The target is an RlpA-like double-psi beta-barrel domain protein from Mycena albidolilacea: MVQTILAASFYDPNGGTGACGSVLQNSDFIVALGEDTWANGAHCGATVPVTYNGHSISVTVADRCPGCNSLHGAHSIDLSRGAISALDSNYENDGIITVQWTLP

The starting design is an 89-residue minibinder: SKEEKERKKEELIERNAELLKSFFKENGVDDKVKEEDIEELIEAAVNLDADKIEELVEEVSEKAGMKEEVEKDLRKMQQLFMNAIKALQ

The binder's helix 4 lies across a site that includes the target's strand residues Ser9 to Tyr11, its loop from Asp63 to Gly67, and its stretch from Glu92 to Ile96. Helix 1 of the binder sits beside a target helix carrying Ser70 and Leu71.

All structures and outcomes here come from computation, with nothing measured in a lab. Each step makes one substitution in the baseline, the best design so far.

Problem: L80F changes a helix 4 leucine that nestles against the target's Cys65, Gly67, Cys68 and His72, with a backbone hydrogen bond to His72. Does the variant gain or lose predicted affinity?

Solution: It loses a great deal, so Leu80 stays. The phenylalanine reaches the target's Ser9, Leu71 and Ile96 but gives up Cys65, Gly67 and the hydrogen bond, while the binder's Lys76 leaves Cys65 and Pro66. The ring is probably too bulky to sit where leucine does.

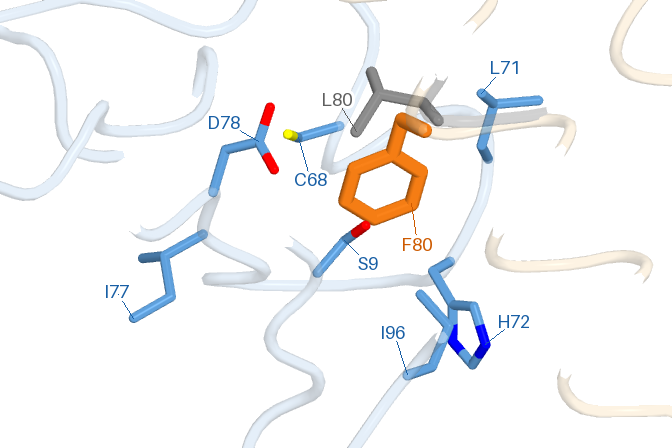
L80F, with the old side chain in gray, the new one in orange, and target residues including Cys68, Leu71 and His72 in blue. Here and below, any dashes link polar atoms that lie close in one sampled model; a bond that most other predictions lack is treated as absent in the text.

Problem: K72Y replaces a helix 4 lysine that hydrogen-bonds to the backbone of the target's Thr17. Is it a help, a hindrance, or neither?

Solution: A predicted help, and K72Y joins the baseline. The tyrosine rests against the target's Pro13, Gly16 and Asp63 and hydrogen-bonds to Asp63. Among other shifts, the binder's Lys76 and Gln79 gain hydrogen bonds to the target backbone at Arg64 and Asp12, respectively. Tyrosine likely suits this patch by offering a flat face to proline and glycine and a hydroxyl to the acid.

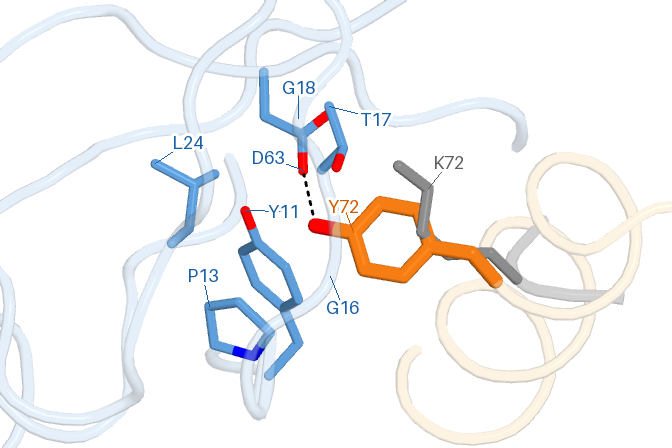
K72Y beside the target's Pro13, Gly16, Thr17 and Asp63.

Problem: L12F enlarges a helix 1 leucine that only grazes the target's Leu71. Is there any binding penalty?

Solution: Yes, a penalty is predicted, and Leu12 stays. The phenylalanine makes fuller contact with Leu71 and no other contact is lost, so the contacts don't explain the drop.

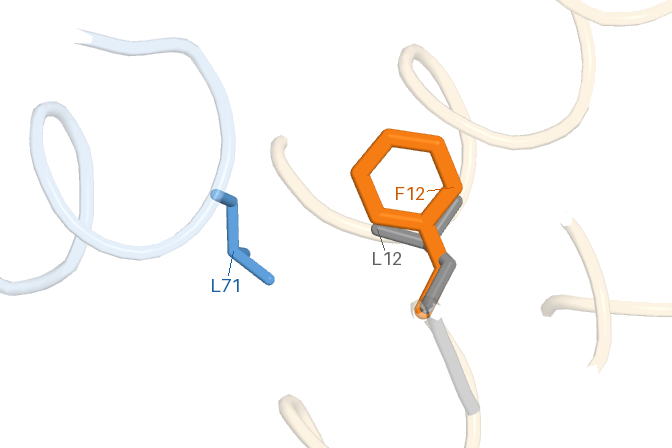
L12F beside the target's Leu71.

Problem: F81L trims a helix 4 phenylalanine at the fringe of the target's Leu71. Will the binder engage more strongly?

Solution: No, about as strongly in the prediction, so the baseline stands. Leucine is just as peripheral, which may be why the swap is tolerated, although the binder's Arg15 loses contact with Leu71 and its Gln79 loses a hydrogen bond.

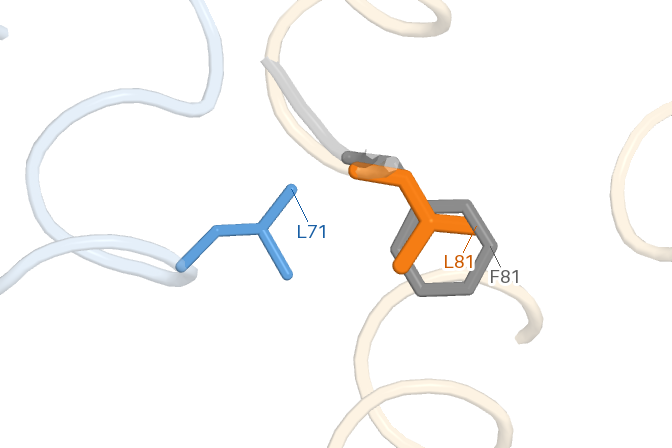
F81L near the target's Leu71.

Problem: N16R puts arginine in place of a helix 1 asparagine that just brushes the target's Leu71. Does predicted affinity rise or fall?

Solution: It falls sharply, and Asn16 is kept. The arginine lies against Leu71, but the binder's Arg15 and Leu19 both lose that residue, and Leu19 also leaves the target's Gly67. Arg15 finds the backbone of the target's Ser70 instead. The long, charged newcomer seems to crowd out better-placed neighbors.

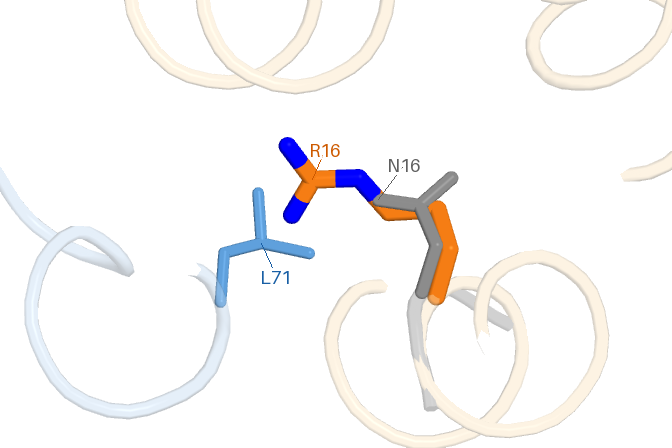
N16R next to the target's Leu71.

Problem: L12M swaps the helix 1 leucine skimming the target's Leu71 for a flexible methionine. What is the verdict for binding: help, hindrance, or neither?

Solution: Neither, really, as modelled, and Leu12 remains. Methionine settles against Leu71, but extra contact from this position appears to be worth little.

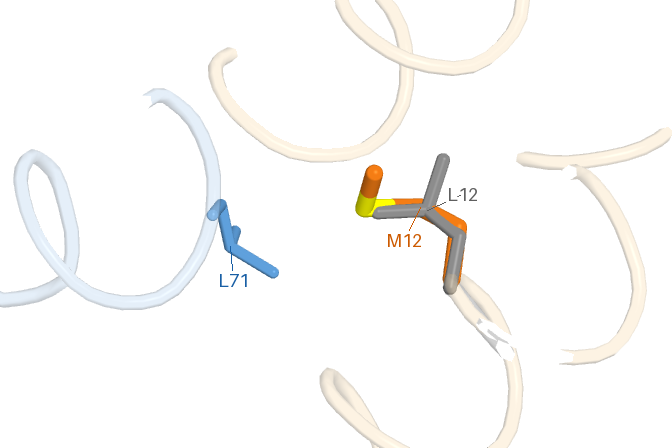
L12M with the target's Leu71.

Problem: A87Q lengthens an alanine near the end of helix 4 that touches the target's Ile96. Does binding pay a price?

Solution: None is predicted, and no bonus either, so Ala87 stays. Glutamine keeps the contact and adds hydrogen bonds to the target backbone at Asp94 and Ile96. These may only repay the cost of taking polar groups out of water.

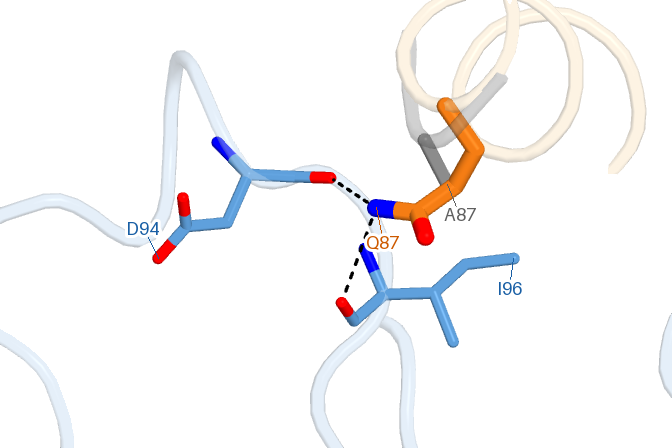
A87Q beside the target's Asp94 and Ile96.

Problem: L12S puts a small, polar serine where the helix 1 leucine lightly meets the target's Leu71. Will the binder hold on more tightly?

Solution: No, its computed grip is about the same, and the baseline is unchanged. Serine also makes only glancing contact, suggesting that the leucine contributes little here.

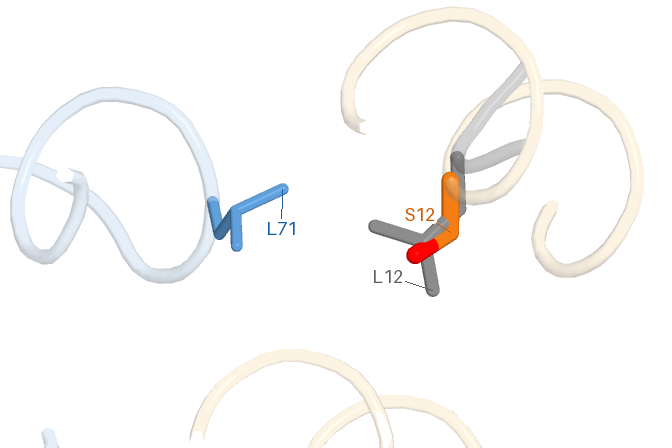
L12S near the target's Leu71.

Problem: K86R alters a helix 4 lysine that touches the target's Gly95 and meets Glu92 through both a salt bridge and a hydrogen bond to its backbone. Is affinity gained or lost?

Solution: Neither; predicted affinity is conserved, and Lys86 stays. Arginine retains Gly95 but loses both links to Glu92. Perhaps a positive charge nearby is enough, even without a steady salt bridge.

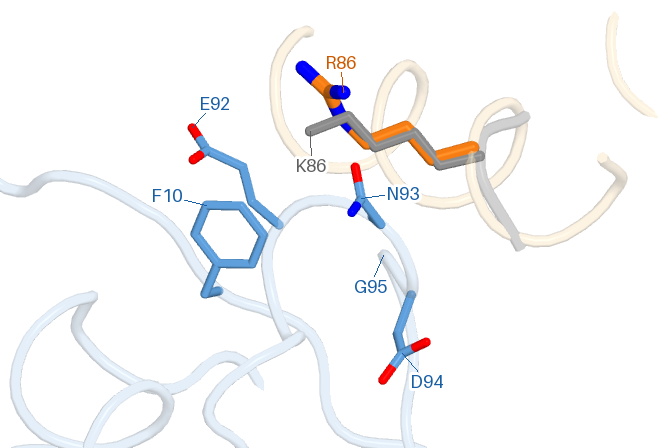
K86R among the target's Glu92, Asn93 and Gly95.

Problem: Q79N shortens a helix 4 glutamine that leans on the target's Tyr11 and hydrogen-bonds to the backbone of its Asp12. Does this help binding, hinder it, or neither?

Solution: Neither, by the prediction, so Gln79 remains. Asparagine has no lasting contact with the target, which suggests that the glutamine's interactions are dispensable.

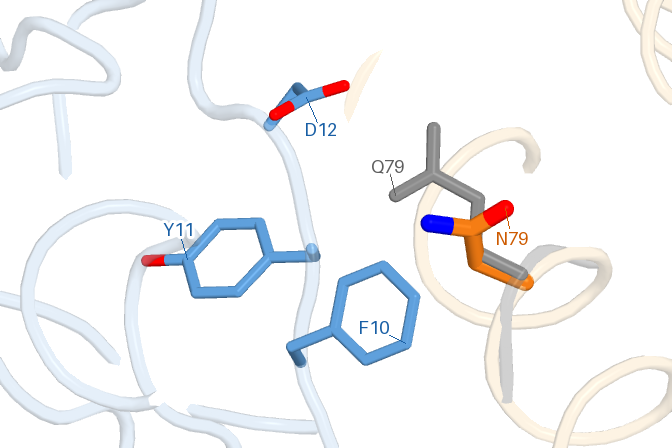
Q79N beside the target's Phe10, Tyr11 and Asp12.

Problem: Y72S removes the helix 4 ring that covers the target's Pro13 and Gly16 and hydrogen-bonds to Asp63. Any binding penalty?

Solution: Yes, a computed penalty, and Tyr72 stays. Serine makes no stable target contact, and the binder's Gln79 loses its bond to the target's Asp12. A hydroxyl on so short a side chain probably cannot reach Asp63.

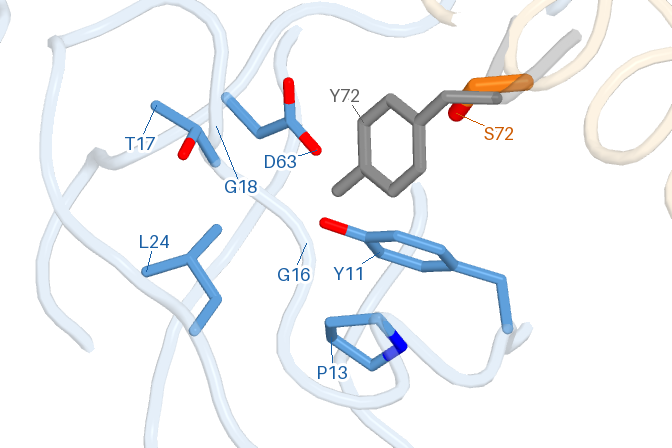
Y72S with the target's Pro13, Gly16 and Asp63.

Problem: Y72V tries a hydrophobic valine where the same tyrosine meets the target's Pro13, Gly16 and Asp63. Will the binder engage more strongly?

Solution: No, less strongly as modelled, so the tyrosine is kept. Valine finds no steady partner, and as with serine, the binder's Leu19 shifts from the target's Gly67 to Ser70. Hydrophobicity without reach is apparently not enough.

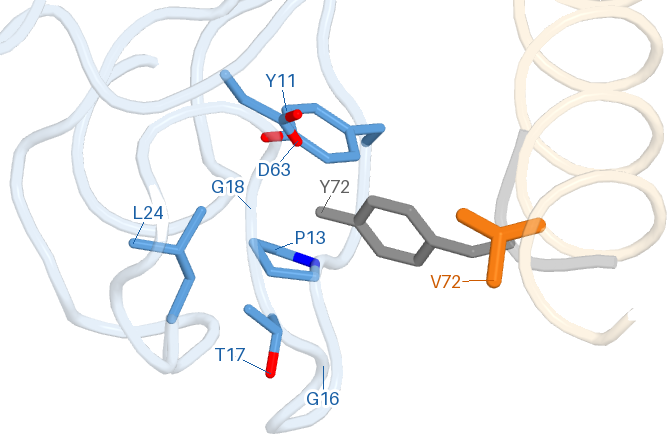
Y72V facing the target's Pro13, Gly16 and Asp63.

Problem: A87I sets a branched isoleucine where the helix 4 alanine meets the target's Ile96. Does the variant gain or lose affinity?

Solution: It loses predicted affinity and is dropped. Contact with Ile96 persists and the binder's Leu12 closes on the target's Leu71, but the binder's Lys86 loses its salt bridge. K86R lost that bridge harmlessly and glutamine fits at position 87, so isoleucine's stiff, branched shape is a likelier cause than the bridge or size alone.

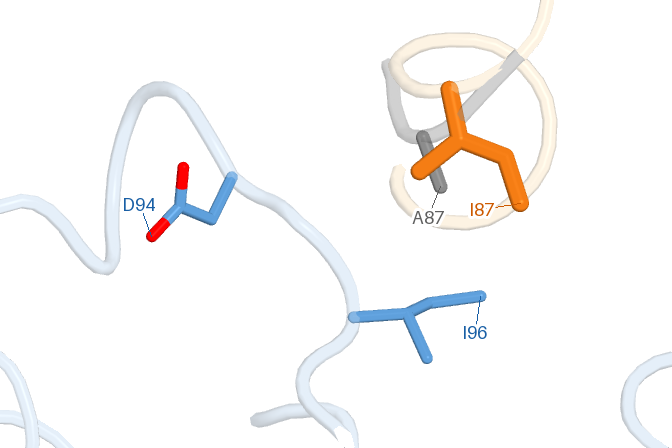
A87I beside the target's Asp94 and Ile96.

Problem: K86H replaces the helix 4 lysine that pairs with the target's Glu92 and touches Gly95. A help, a hindrance, or neither?

Solution: A predicted hindrance, so Lys86 remains. Histidine keeps the hydrogen bond to Glu92's backbone and trades Gly95 for the target's Asn93, but forms no salt bridge. Since arginine manages without the bridge, the difference may be that histidine is shorter and mostly uncharged.

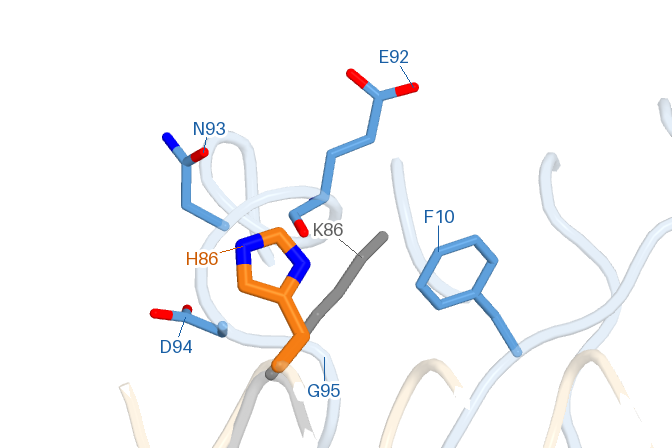
K86H among the target's Glu92, Asn93 and Gly95.

Problem: K76H changes a helix 4 lysine that lies along the target's Tyr11, forms a salt bridge with Asp63 and hydrogen-bonds to Arg64's backbone. Is there a cost to binding?

Solution: No cost is predicted, nor any gain, and Lys76 stays. Histidine keeps Tyr11 and picks up the target's Cys65 and Asp78, hydrogen-bonding to the latter. One set of polar contacts plausibly makes up for the other.

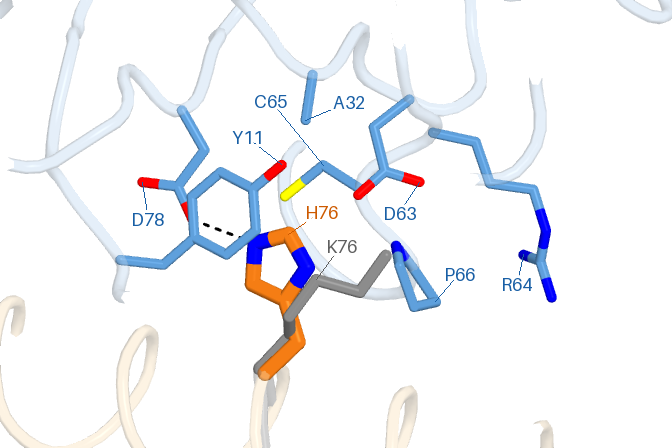
K76H with the target's Tyr11, Asp63, Cys65 and Asp78.

Problem: L19F enlarges a helix 1 leucine that sits against the target's Gly67 and Leu71. Will it strengthen the binder's hold?

Solution: No, the modelled hold is weaker, and Leu19 is kept. Phenylalanine contacts the target's Pro66 and Gly67 but leaves Leu71. The ring may be unable to reproduce the snug fit between two leucines.

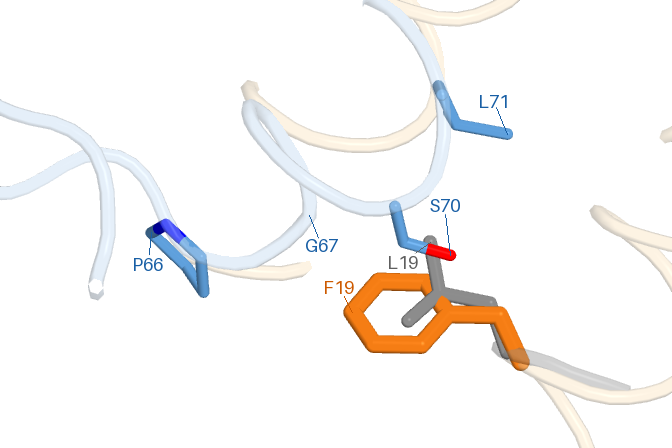
L19F beside the target's Pro66, Gly67, Ser70 and Leu71.

Problem: Y72N offers a short amide in place of the helix 4 tyrosine spanning the target's Pro13, Gly16 and Asp63. Does predicted affinity go up or down?

Solution: Far down, so Tyr72 stays. Asparagine makes no persistent target contact, and the binder's Gln79 again loses its hydrogen bond. The missing ring is the likely cause, though the contacts don't show why asparagine fares worse than serine or valine.

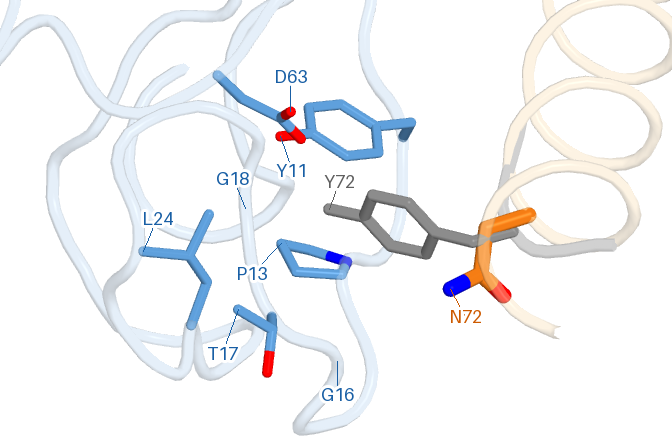
Y72N near the target's Pro13, Gly16 and Asp63.

Problem: A84G removes the methyl group from a helix 4 alanine in faint contact with the target's His72 and Ile96. What is the verdict: help, hindrance, or neither?

Solution: A help to predicted binding, and A84G joins the baseline. Glycine's own contacts are just as faint, and the changes appear on helix 1. There Leu12 settles against the target's Leu71, while Arg15 trades side-chain packing for hydrogen bonds to the target backbone at Ser70 and Leu71. Glycine usually destabilizes helices, but here the extra room may let the binder seat better.

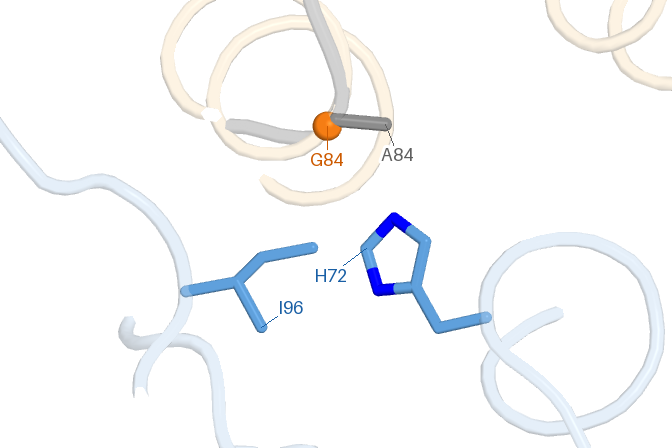
A84G beside the target's His72 and Ile96.

The best design carries K72Y/A84G and, with a confidently modelled interface, is predicted to bind far better than the start: SKEEKERKKEELIERNAELLKSFFKENGVDDKVKEEDIEELIEAAVNLDADKIEELVEEVSEKAGMKEEVEYDLRKMQQLFMNGIKALQ

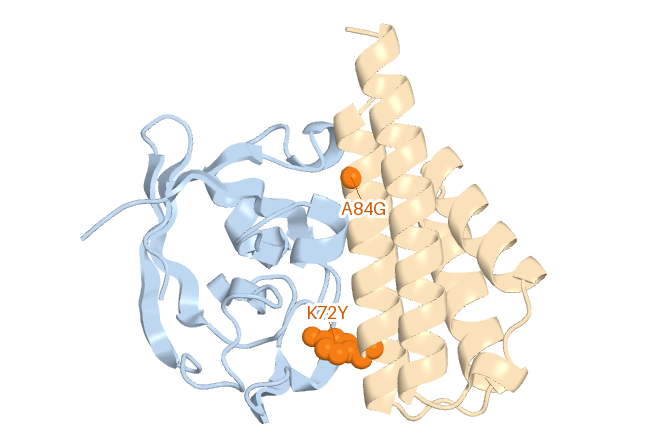
The final complex, with the target in pale blue, the binder in pale orange and the K72Y/A84G positions as orange spheres.

For this target, the predictions favor an interface carried by the binder's helix 4. Position 72 wants tyrosine, which covers the target's Pro13 and Gly16 and reaches Asp63, where serine, valine and asparagine all fall short. Position 80 prefers leucine to phenylalanine against the target's Cys65 to His72 segment, and position 84 prefers glycine to alanine. Position 86 does best with a long, positive side chain near the target's Glu92, while position 87 accepts alanine or glutamine. Histidine at 76, asparagine at 79 and leucine at 81 are tolerated without benefit.

On helix 1, the predictions favor keeping Leu19 against the target's Leu71, while binder position 12 can be leucine, methionine or serine. They argue against phenylalanine at binder positions 12, 19 and 80, arginine at 16, histidine at 86 and isoleucine at 87. Around the target's Leu71 especially, added bulk tends to lower predicted binding even when it makes a new contact.